Biochemist: This site on a micrococcal nuclease-like nuclease from Pseudomonadota mixes tryptophans, prolines and a methionine with charged side chains. How does a minibinder cover the greasy parts while accommodating the charges?

The target is: MRFALLCSTAILCGSAYADQLTGRVVSIADGDTLTVLDRSRVQYKVRLIGIDAPEKRQPFGSAAKANLSSLCFGKDVTVDWRKYDRYQRIIGKVWCDGKEAGLAQIGMGMAWWYEAYAKEQEPADRDLYSQAQEHARSERAGLWQKDNPTPPWIWRMAPKDADR

The starting binder, our first reference, is: QPKTPEELMEEKAPPAFKEFLKKYHAAKTFKERLALAKEYYRAQGKDLKDMPPVMPEPGDGDDALSLYLEDMAERQQ

Here is the predicted structure of the unmutated complex.
Amino acid sequence: MRFALLCSTAILCGSAYADQLTGRVVSIADGDTLTVLDRSRVQYKVRLIGIDAPEKRQPFGSAAKANLSSLCFGKDVTVDWRKYDRYQRIIGKVWCDGKEAGLAQIGMGMAWWYEAYAKEQEPADRDLYSQAQEHARSERAGLWQKDNPTPPWIWRMAPKDADR
Amino acid sequence: QPKTPEELMEEKAPPAFKEFLKKYHAAKTFKERLALAKEYYRAQGKDLKDMPPVMPEPGDGDDALSLYLEDMAERQQ
């Protein structure tokens, strides 16, 4: 009678459970949206997870776009993501030169933390984004230079006539 | 010479929106801000299902996320 006791450990559980896109940033739409061109020459519109940047016509809208461009435009990037939104955009974390672009936008006062997608944002990332926003606010960074900055989601509620 | 976006909003916004925005900025809790936004949107004769999401802000209380999620669920009916 013999039985070899095999001690097998399943070792290969990759720490990256999100899908990953790699490519080059070829356009910046606004402070939270960019386009990545992959190796197959497919363009993907990517929305930075967890943030809401000022609207194009809102104060700091141009600054937020310019800052994201400085971080990411023309660079090879990685995007960690899980889903598309209803507009066919990838929702994910974008890494530009080793920096997480969404976290950088928050920390520089170029975007608001978007807590509402908690189920799509890892608990540790929620804490980091919350703390980065609190710090940006205390430092009066970017949009926090204003005493009562209007959030983008409130700016979008303004009547159309006010825009003319 | 060109007006800033804020100046344009001040010139063209109805008194009701200006009053809403002032109350919104003075509110101390997410619950208050959410209630103000709903009141304003409804007063415009609009369906709350079409209201843009109102997000918690920095320093809102521990229950702000739960209140947000309840609001989004109610509007999906």
């Amino acid at each position: 009678m013999r039985f070899a006791l095999l001690c097998s450990t399943a070792i290969l559980c990759g720490s990256a459970y999100a899908d990953q896109l790699t490519g080059r940033v070829v356009s910046i739409a606004d402070g939270d949206t960019l386009t990545v061109l992959d190796r197959s020459r497919v363009q993907y519109k990517v929305r930075l997870i967890g943030i809401d940047a000022p609207e194009k016509r809102q104060p700091f809208g141009s600054a937020a776009k310019a800052n994201l461009s400085s971080l990411c435009f023309g660079k090879d990037v990685t995007v960690d993501w899980r889903k598309y939104d209803r507009y066919q955009r990838i929702i994910g974390k974008v890494w530009c030169d080793g920096k997480e672009a969404g976290l950088a936008q928050i920390g520089m006062g170029m975007a608001w933390w978007y807590e509402a997608y908690a189920k799509e944002q890892e608990p540790a990332d929620r804490d980091l984004y919350s703390q980065a926003q609190e710090h940006a606010r205390s430092e009066r960074a970017g949009l926090w230079q204003k005493d009562n900055p209007t959030p983008p989601w409130i700016w979008r509620m303004a009547p159309k006539d006010a825009d003319r | 010479q060109p007006k800033t976006p804020e100046e344009l909003m001040e010139e063209k916004a109805p008194p009701a929106f200006k009053e809403f925005l002032k109350k919104y900025h003075a509110a101390k809790t997410f619950k208050e801000r959410l209630a103000l936004a709903k009141e304003y949107y409804r007063a415009q004769g609009k369906d709350l299902k079409d209201m843009p999401p109102v997000m918690p802000e920095p320093g809102d209380g521990d229950d702000a996320l739960s209140l947000y999620l309840e609001d989004m669920a109610e509007r999906q009916q």

Structural biologist: Every structure and binding effect we discuss is computed, not measured. Residues numbered above 77 belong to the target; lower numbers are the binder's unless I say otherwise.

Biochemist: What happens with Y24M and A37W?

Structural biologist: Y24 lies against target P151 and I154 and hydrogen-bonds to W153, while A37 meets M157. The mutant underperforms in silico. It has no reliable pose, so a lost ring or crowding by tryptophan are only possible explanations.

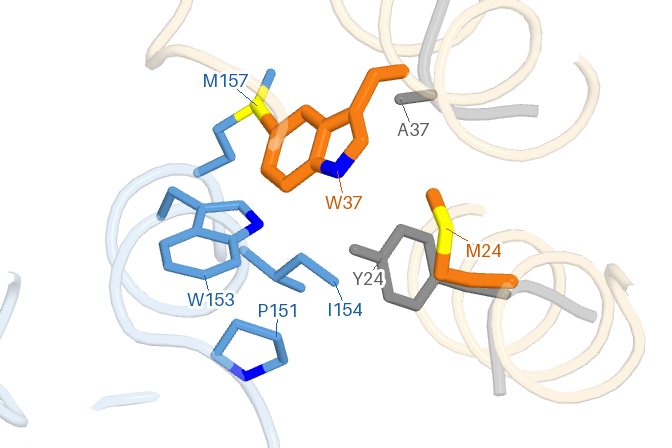
Y24M and A37W near target P151, W153, I154 and M157, with old side chains gray, new ones orange and target residues blue. Each close-up shows one of several predicted models, with close polar atoms joined by dashes; a bond that most other predictions lack is treated as absent in the text.

Biochemist: And L69F, in helix 4?

Structural biologist: L69 has no consistent partner, and predicted binding is essentially unchanged. F69 reaches K119 while P58 leaves Q133, perhaps an even trade. The reference stays.

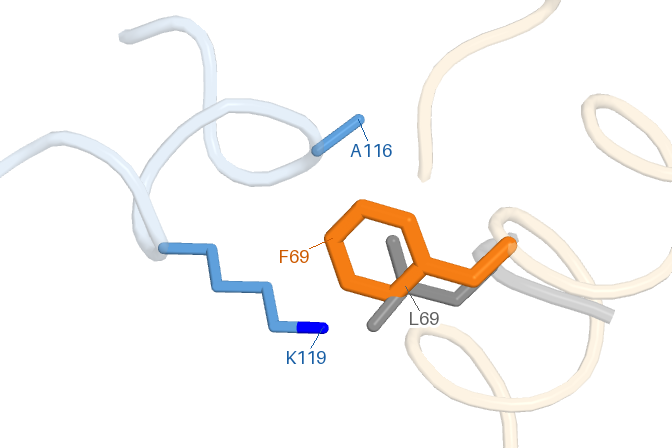
L69F beside target A116 and K119.

Biochemist: What about M9E with L65Y?

Structural biologist: M9, in helix 1, rests on W155; L65, in helix 4, grazes E115. The pair is predicted to boost binding and becomes the reference. In a shifted pose, E9 forms a salt bridge with target R57, E10 forms one with K146, and Y65 leans on E115. Charge pairing plausibly helps, though neither substitution is isolated.

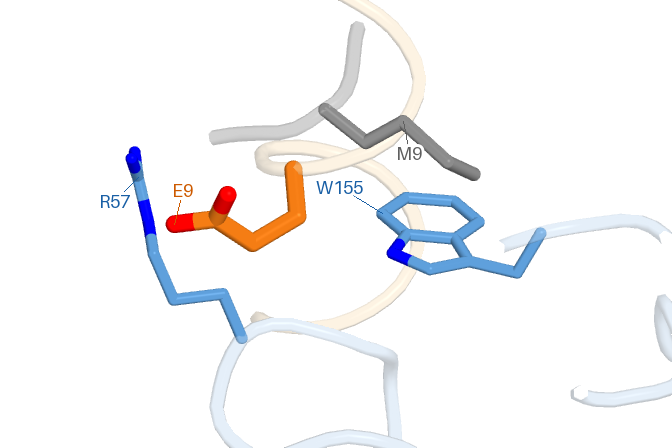
M9E near target R57 and W155, with the old binder overlaid on the new pose.

Biochemist: How do F17N and H25S fare?

Structural biologist: From helix 2, F17 covers W155, M157 and A158, while H25 contacts N148 and hydrogen-bonds to T150. These substitutions are predicted to destabilize the complex severely. No dependable pose emerges, probably because small polar side chains cannot replace those rings.

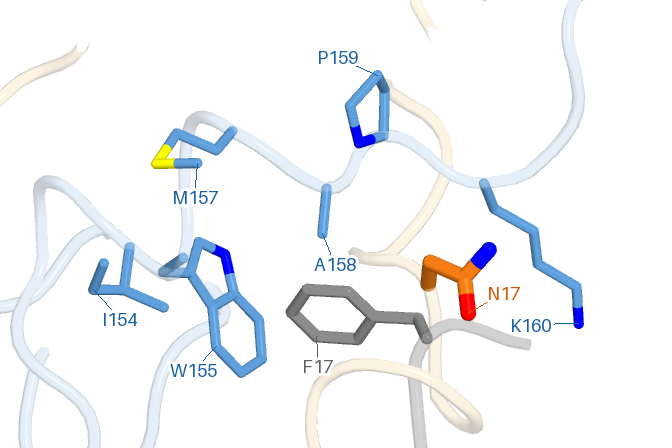
F17N among target I154, W155, M157, A158 and P159.

Biochemist: What does M55P do?

Structural biologist: This loop methionine touches Y114, E115, A116 and W153. Proline outperforms it in silico and is kept. P55 retains all but A116, and P14 gains A162. A more compact residue may fit better here.

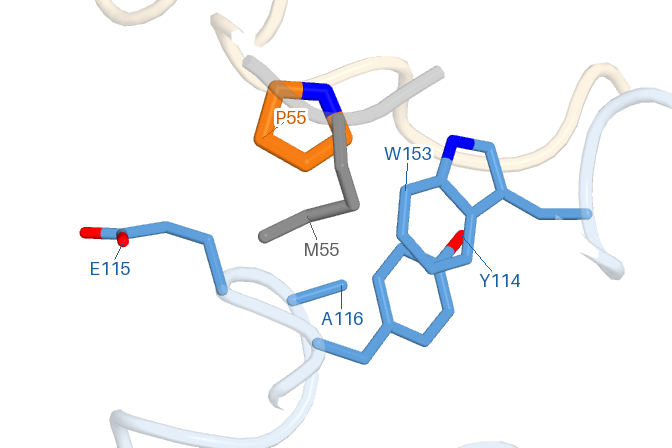
M55P with target Y114, E115, A116 and W153.

Biochemist: And removing a hydroxyl with Y68F?

Structural biologist: Y68, in helix 4, sits against E115. The substitution is predicted to stabilize the complex and joins the reference. F68 settles on A116, whose methyl group likely suits a nonpolar ring, and the binder's loop gains contacts with A116, P151 and W112.

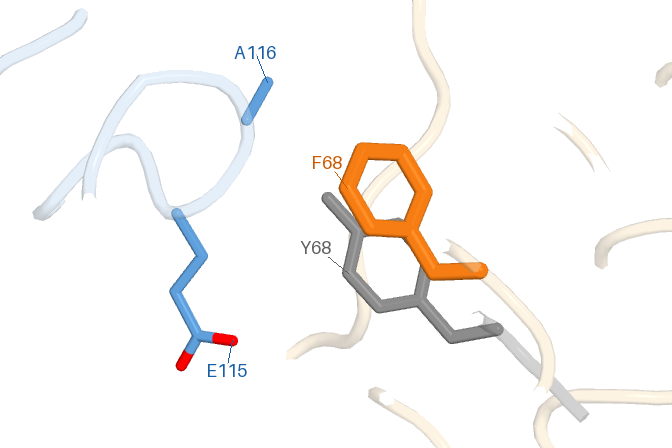
Y68F beside target E115 and A116.

Biochemist: Suppose E6D, E9L, E10G and F68V come together?

Structural biologist: E6 and E10 touch target P59, E9 touches target R57, E10 pairs with K146, and F68 meets A116. This mutant is predicted to diminish binding sharply. The pose moves: L9 finds W155 and V68 keeps A116, but D6 and G10 disengage. The lost salt bridge and a helix-loosening glycine could both contribute.

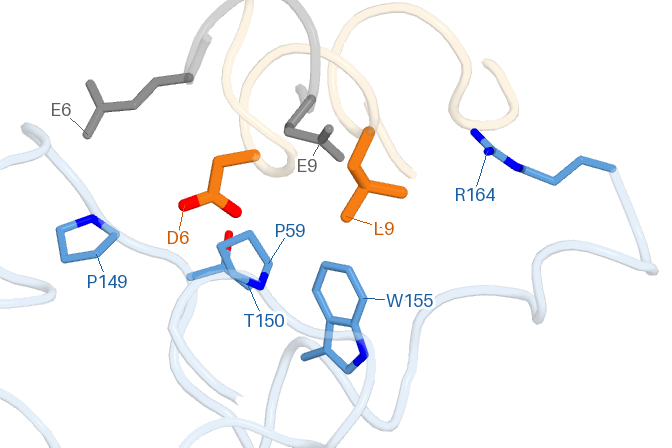
E6D and E9L near target P59, T150 and W155, with the old binder overlaid on the new pose.

Biochemist: What about Y65L and A73E?

Structural biologist: Y65 only brushes E115 and A118, and A73 has no regular partner. The mutant underperforms in silico. Neither new residue engages the target, and P55 loses E115. Tyrosine may support that edge, but the contacts explain little.

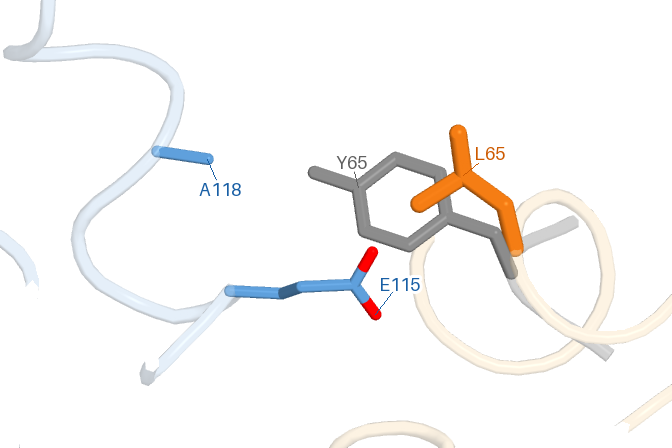
Y65L near target E115 and A118.

Biochemist: And E10F alone?

Structural biologist: E10 still touches target P59 and pairs with K146. Phenylalanine is predicted to destabilize the complex. Its ring finds no lasting partner, so the mutant apparently surrenders a salt bridge without replacing it.

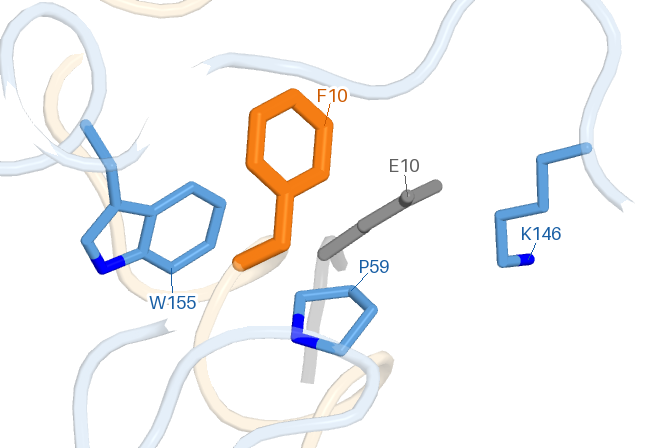
E10F with target P59, K146 and W155.

Biochemist: What comes of K18R and D71Y?

Structural biologist: Neither original residue holds onto the target. Together the substitutions are predicted to boost binding, and both carry forward. R18 and Y71 also stay off the interface, but P52 gains W153 and M157, and P53 gains a backbone hydrogen bond to Y114. The effect looks indirect, its cause unclear.

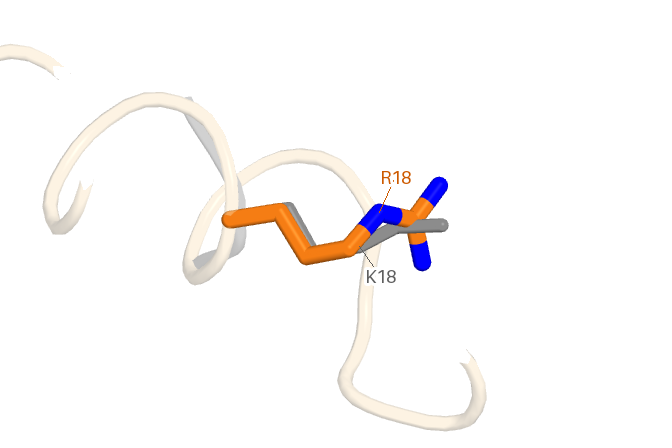
K18R, with no target residue near enough to draw.

Biochemist: How about E57L in the binder's loop?

Structural biologist: E57 skims P151. The mutant performs about equally in silico, so it is not kept. L57 lies more fully against P151, apparently too little to matter.

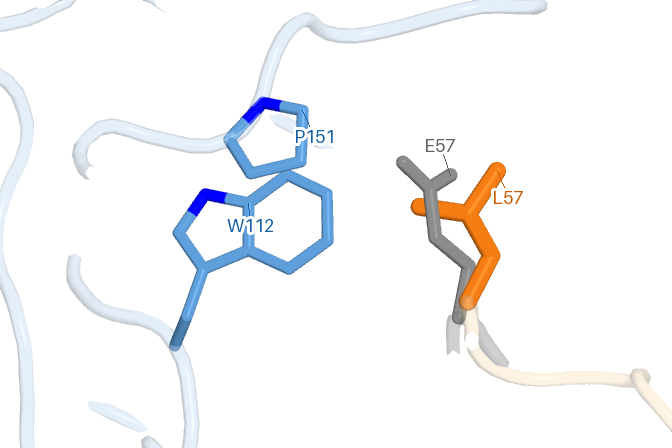
E57L near target W112 and P151.

Biochemist: And E57L combined with E10L, K12A and L69R?

Structural biologist: E57 skims P151, and E10 now only grazes target P59, T150 and W155; K12 and L69 lack stable partners. The combination outperforms in silico and becomes the reference. A12 meets W155 and L57 meets W112, while L10 and R69 remain unengaged. E9 now pairs with K146 and hydrogen-bonds to T150. Covering the tryptophans may help, but no single substitution earns the credit.

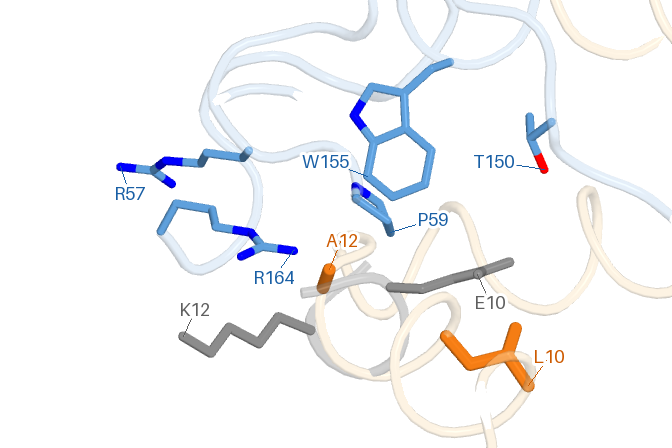
K12A and E10L near target R57, P59, T150 and W155.

Biochemist: What do H25S and A37G do?

Structural biologist: H25 hydrogen-bonds to N148 and T150, and A37, in helix 3, touches M157. The pair is predicted to diminish binding. S25 loses both partners and G37 scarcely reaches M157, suggesting that one or both are too short.

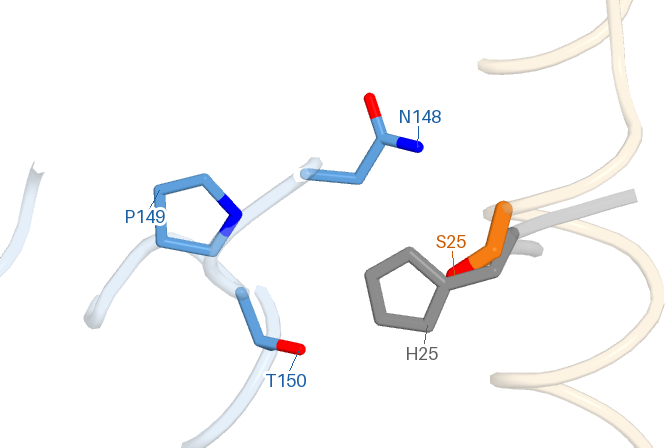
H25S beside target N148, P149 and T150.

Biochemist: And A12W?

Structural biologist: A12 rests on W155. Predicted binding hardly moves, and alanine stays. W12 adds target R57, Q58 and P59, but P5 and E9 each lose a partner, possibly cancelling the gain.

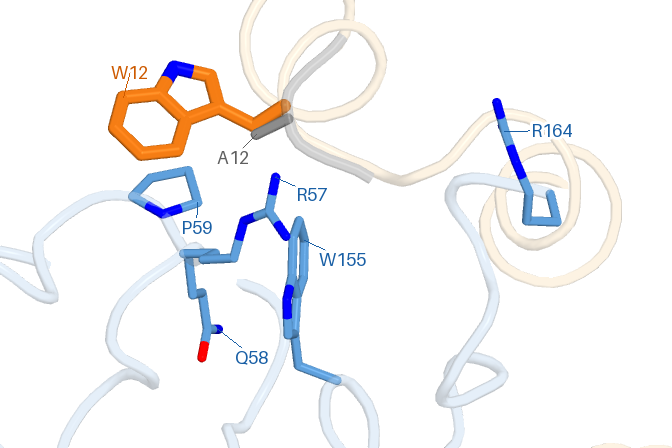
A12W among target R57, Q58, P59 and W155.

Biochemist: What about P55S?

Structural biologist: P55 contacts Y114, E115, A116 and W153. Serine roughly matches it in silico, leaving the reference unchanged. S55 keeps W153 and hydrogen-bonds to the A116 backbone, which may offset the lost packing. Compactness seems more important than proline's ring.

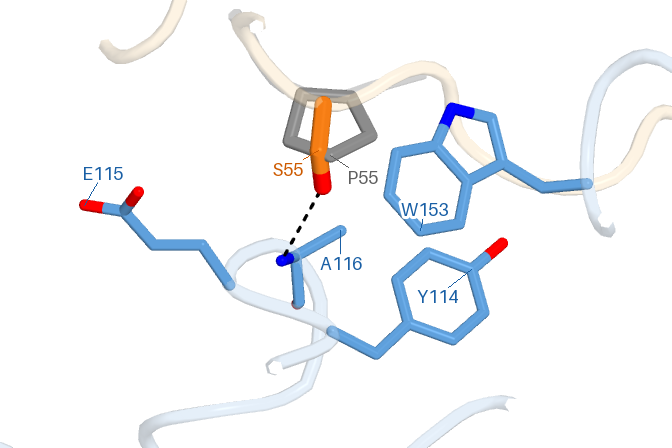
P55S with target Y114, E115, A116 and W153.

Biochemist: And A12E, F17T, P53V and L57F together?

Structural biologist: A12 touches W155, and F17 spans I154, W155, M157, A158 and P159. P53 lies against Y114, A116 and Y117, and L57 against W112. The mutant underperforms badly in silico. E12 and T17 make only glancing contacts, V53 keeps its backbone hydrogen bond but packs only against A116, and F57 adds P149 and P151. Losing F17 is a plausible cause, though it is never changed alone.

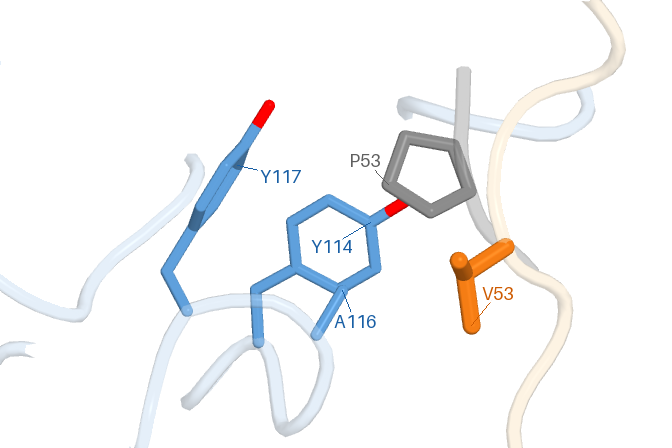
P53V beside target Y114, A116 and Y117.

Biochemist: Which design comes out best overall?

Structural biologist: The reference carrying M9E, E10L, K12A, K18R, M55P, E57L, L65Y, Y68F, L69R and D71Y. It far outperforms the start in silico, with a confidently modelled interface.

Its sequence is: QPKTPEELELEAAPPAFREFLKKYHAAKTFKERLALAKEYYRAQGKDLKDMPPVPPLPGDGDDAYSLFREYMAERQQ

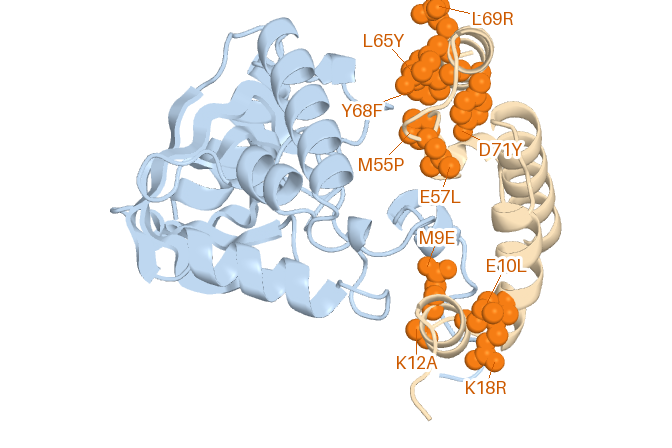
The final complex, with the target pale blue, the binder pale orange and side chains that differ from the start as orange spheres.

Biochemist: So what does this target want from a binder?

Structural biologist: The predictions favor nonpolar cover over target P151 to P159, supplied by aromatic F17, F20 and Y24 and small A37. Beside that, they favor polar partners: H25 for N148 and T150, and a helix 1 glutamate for K146. In the loop, they favor P53 and a compact residue at 55 against Y114 and W153, with L57 on W112. From helix 4, Y65 meets E115, and phenylalanine is preferred to tyrosine at 68, against A116.

They argue against shrinking F17, Y24 or H25, or putting glycine in the contacting helices, although that evidence comes from combined substitutions. Extra bulk at 12 or 69 adds contacts without improving predicted binding.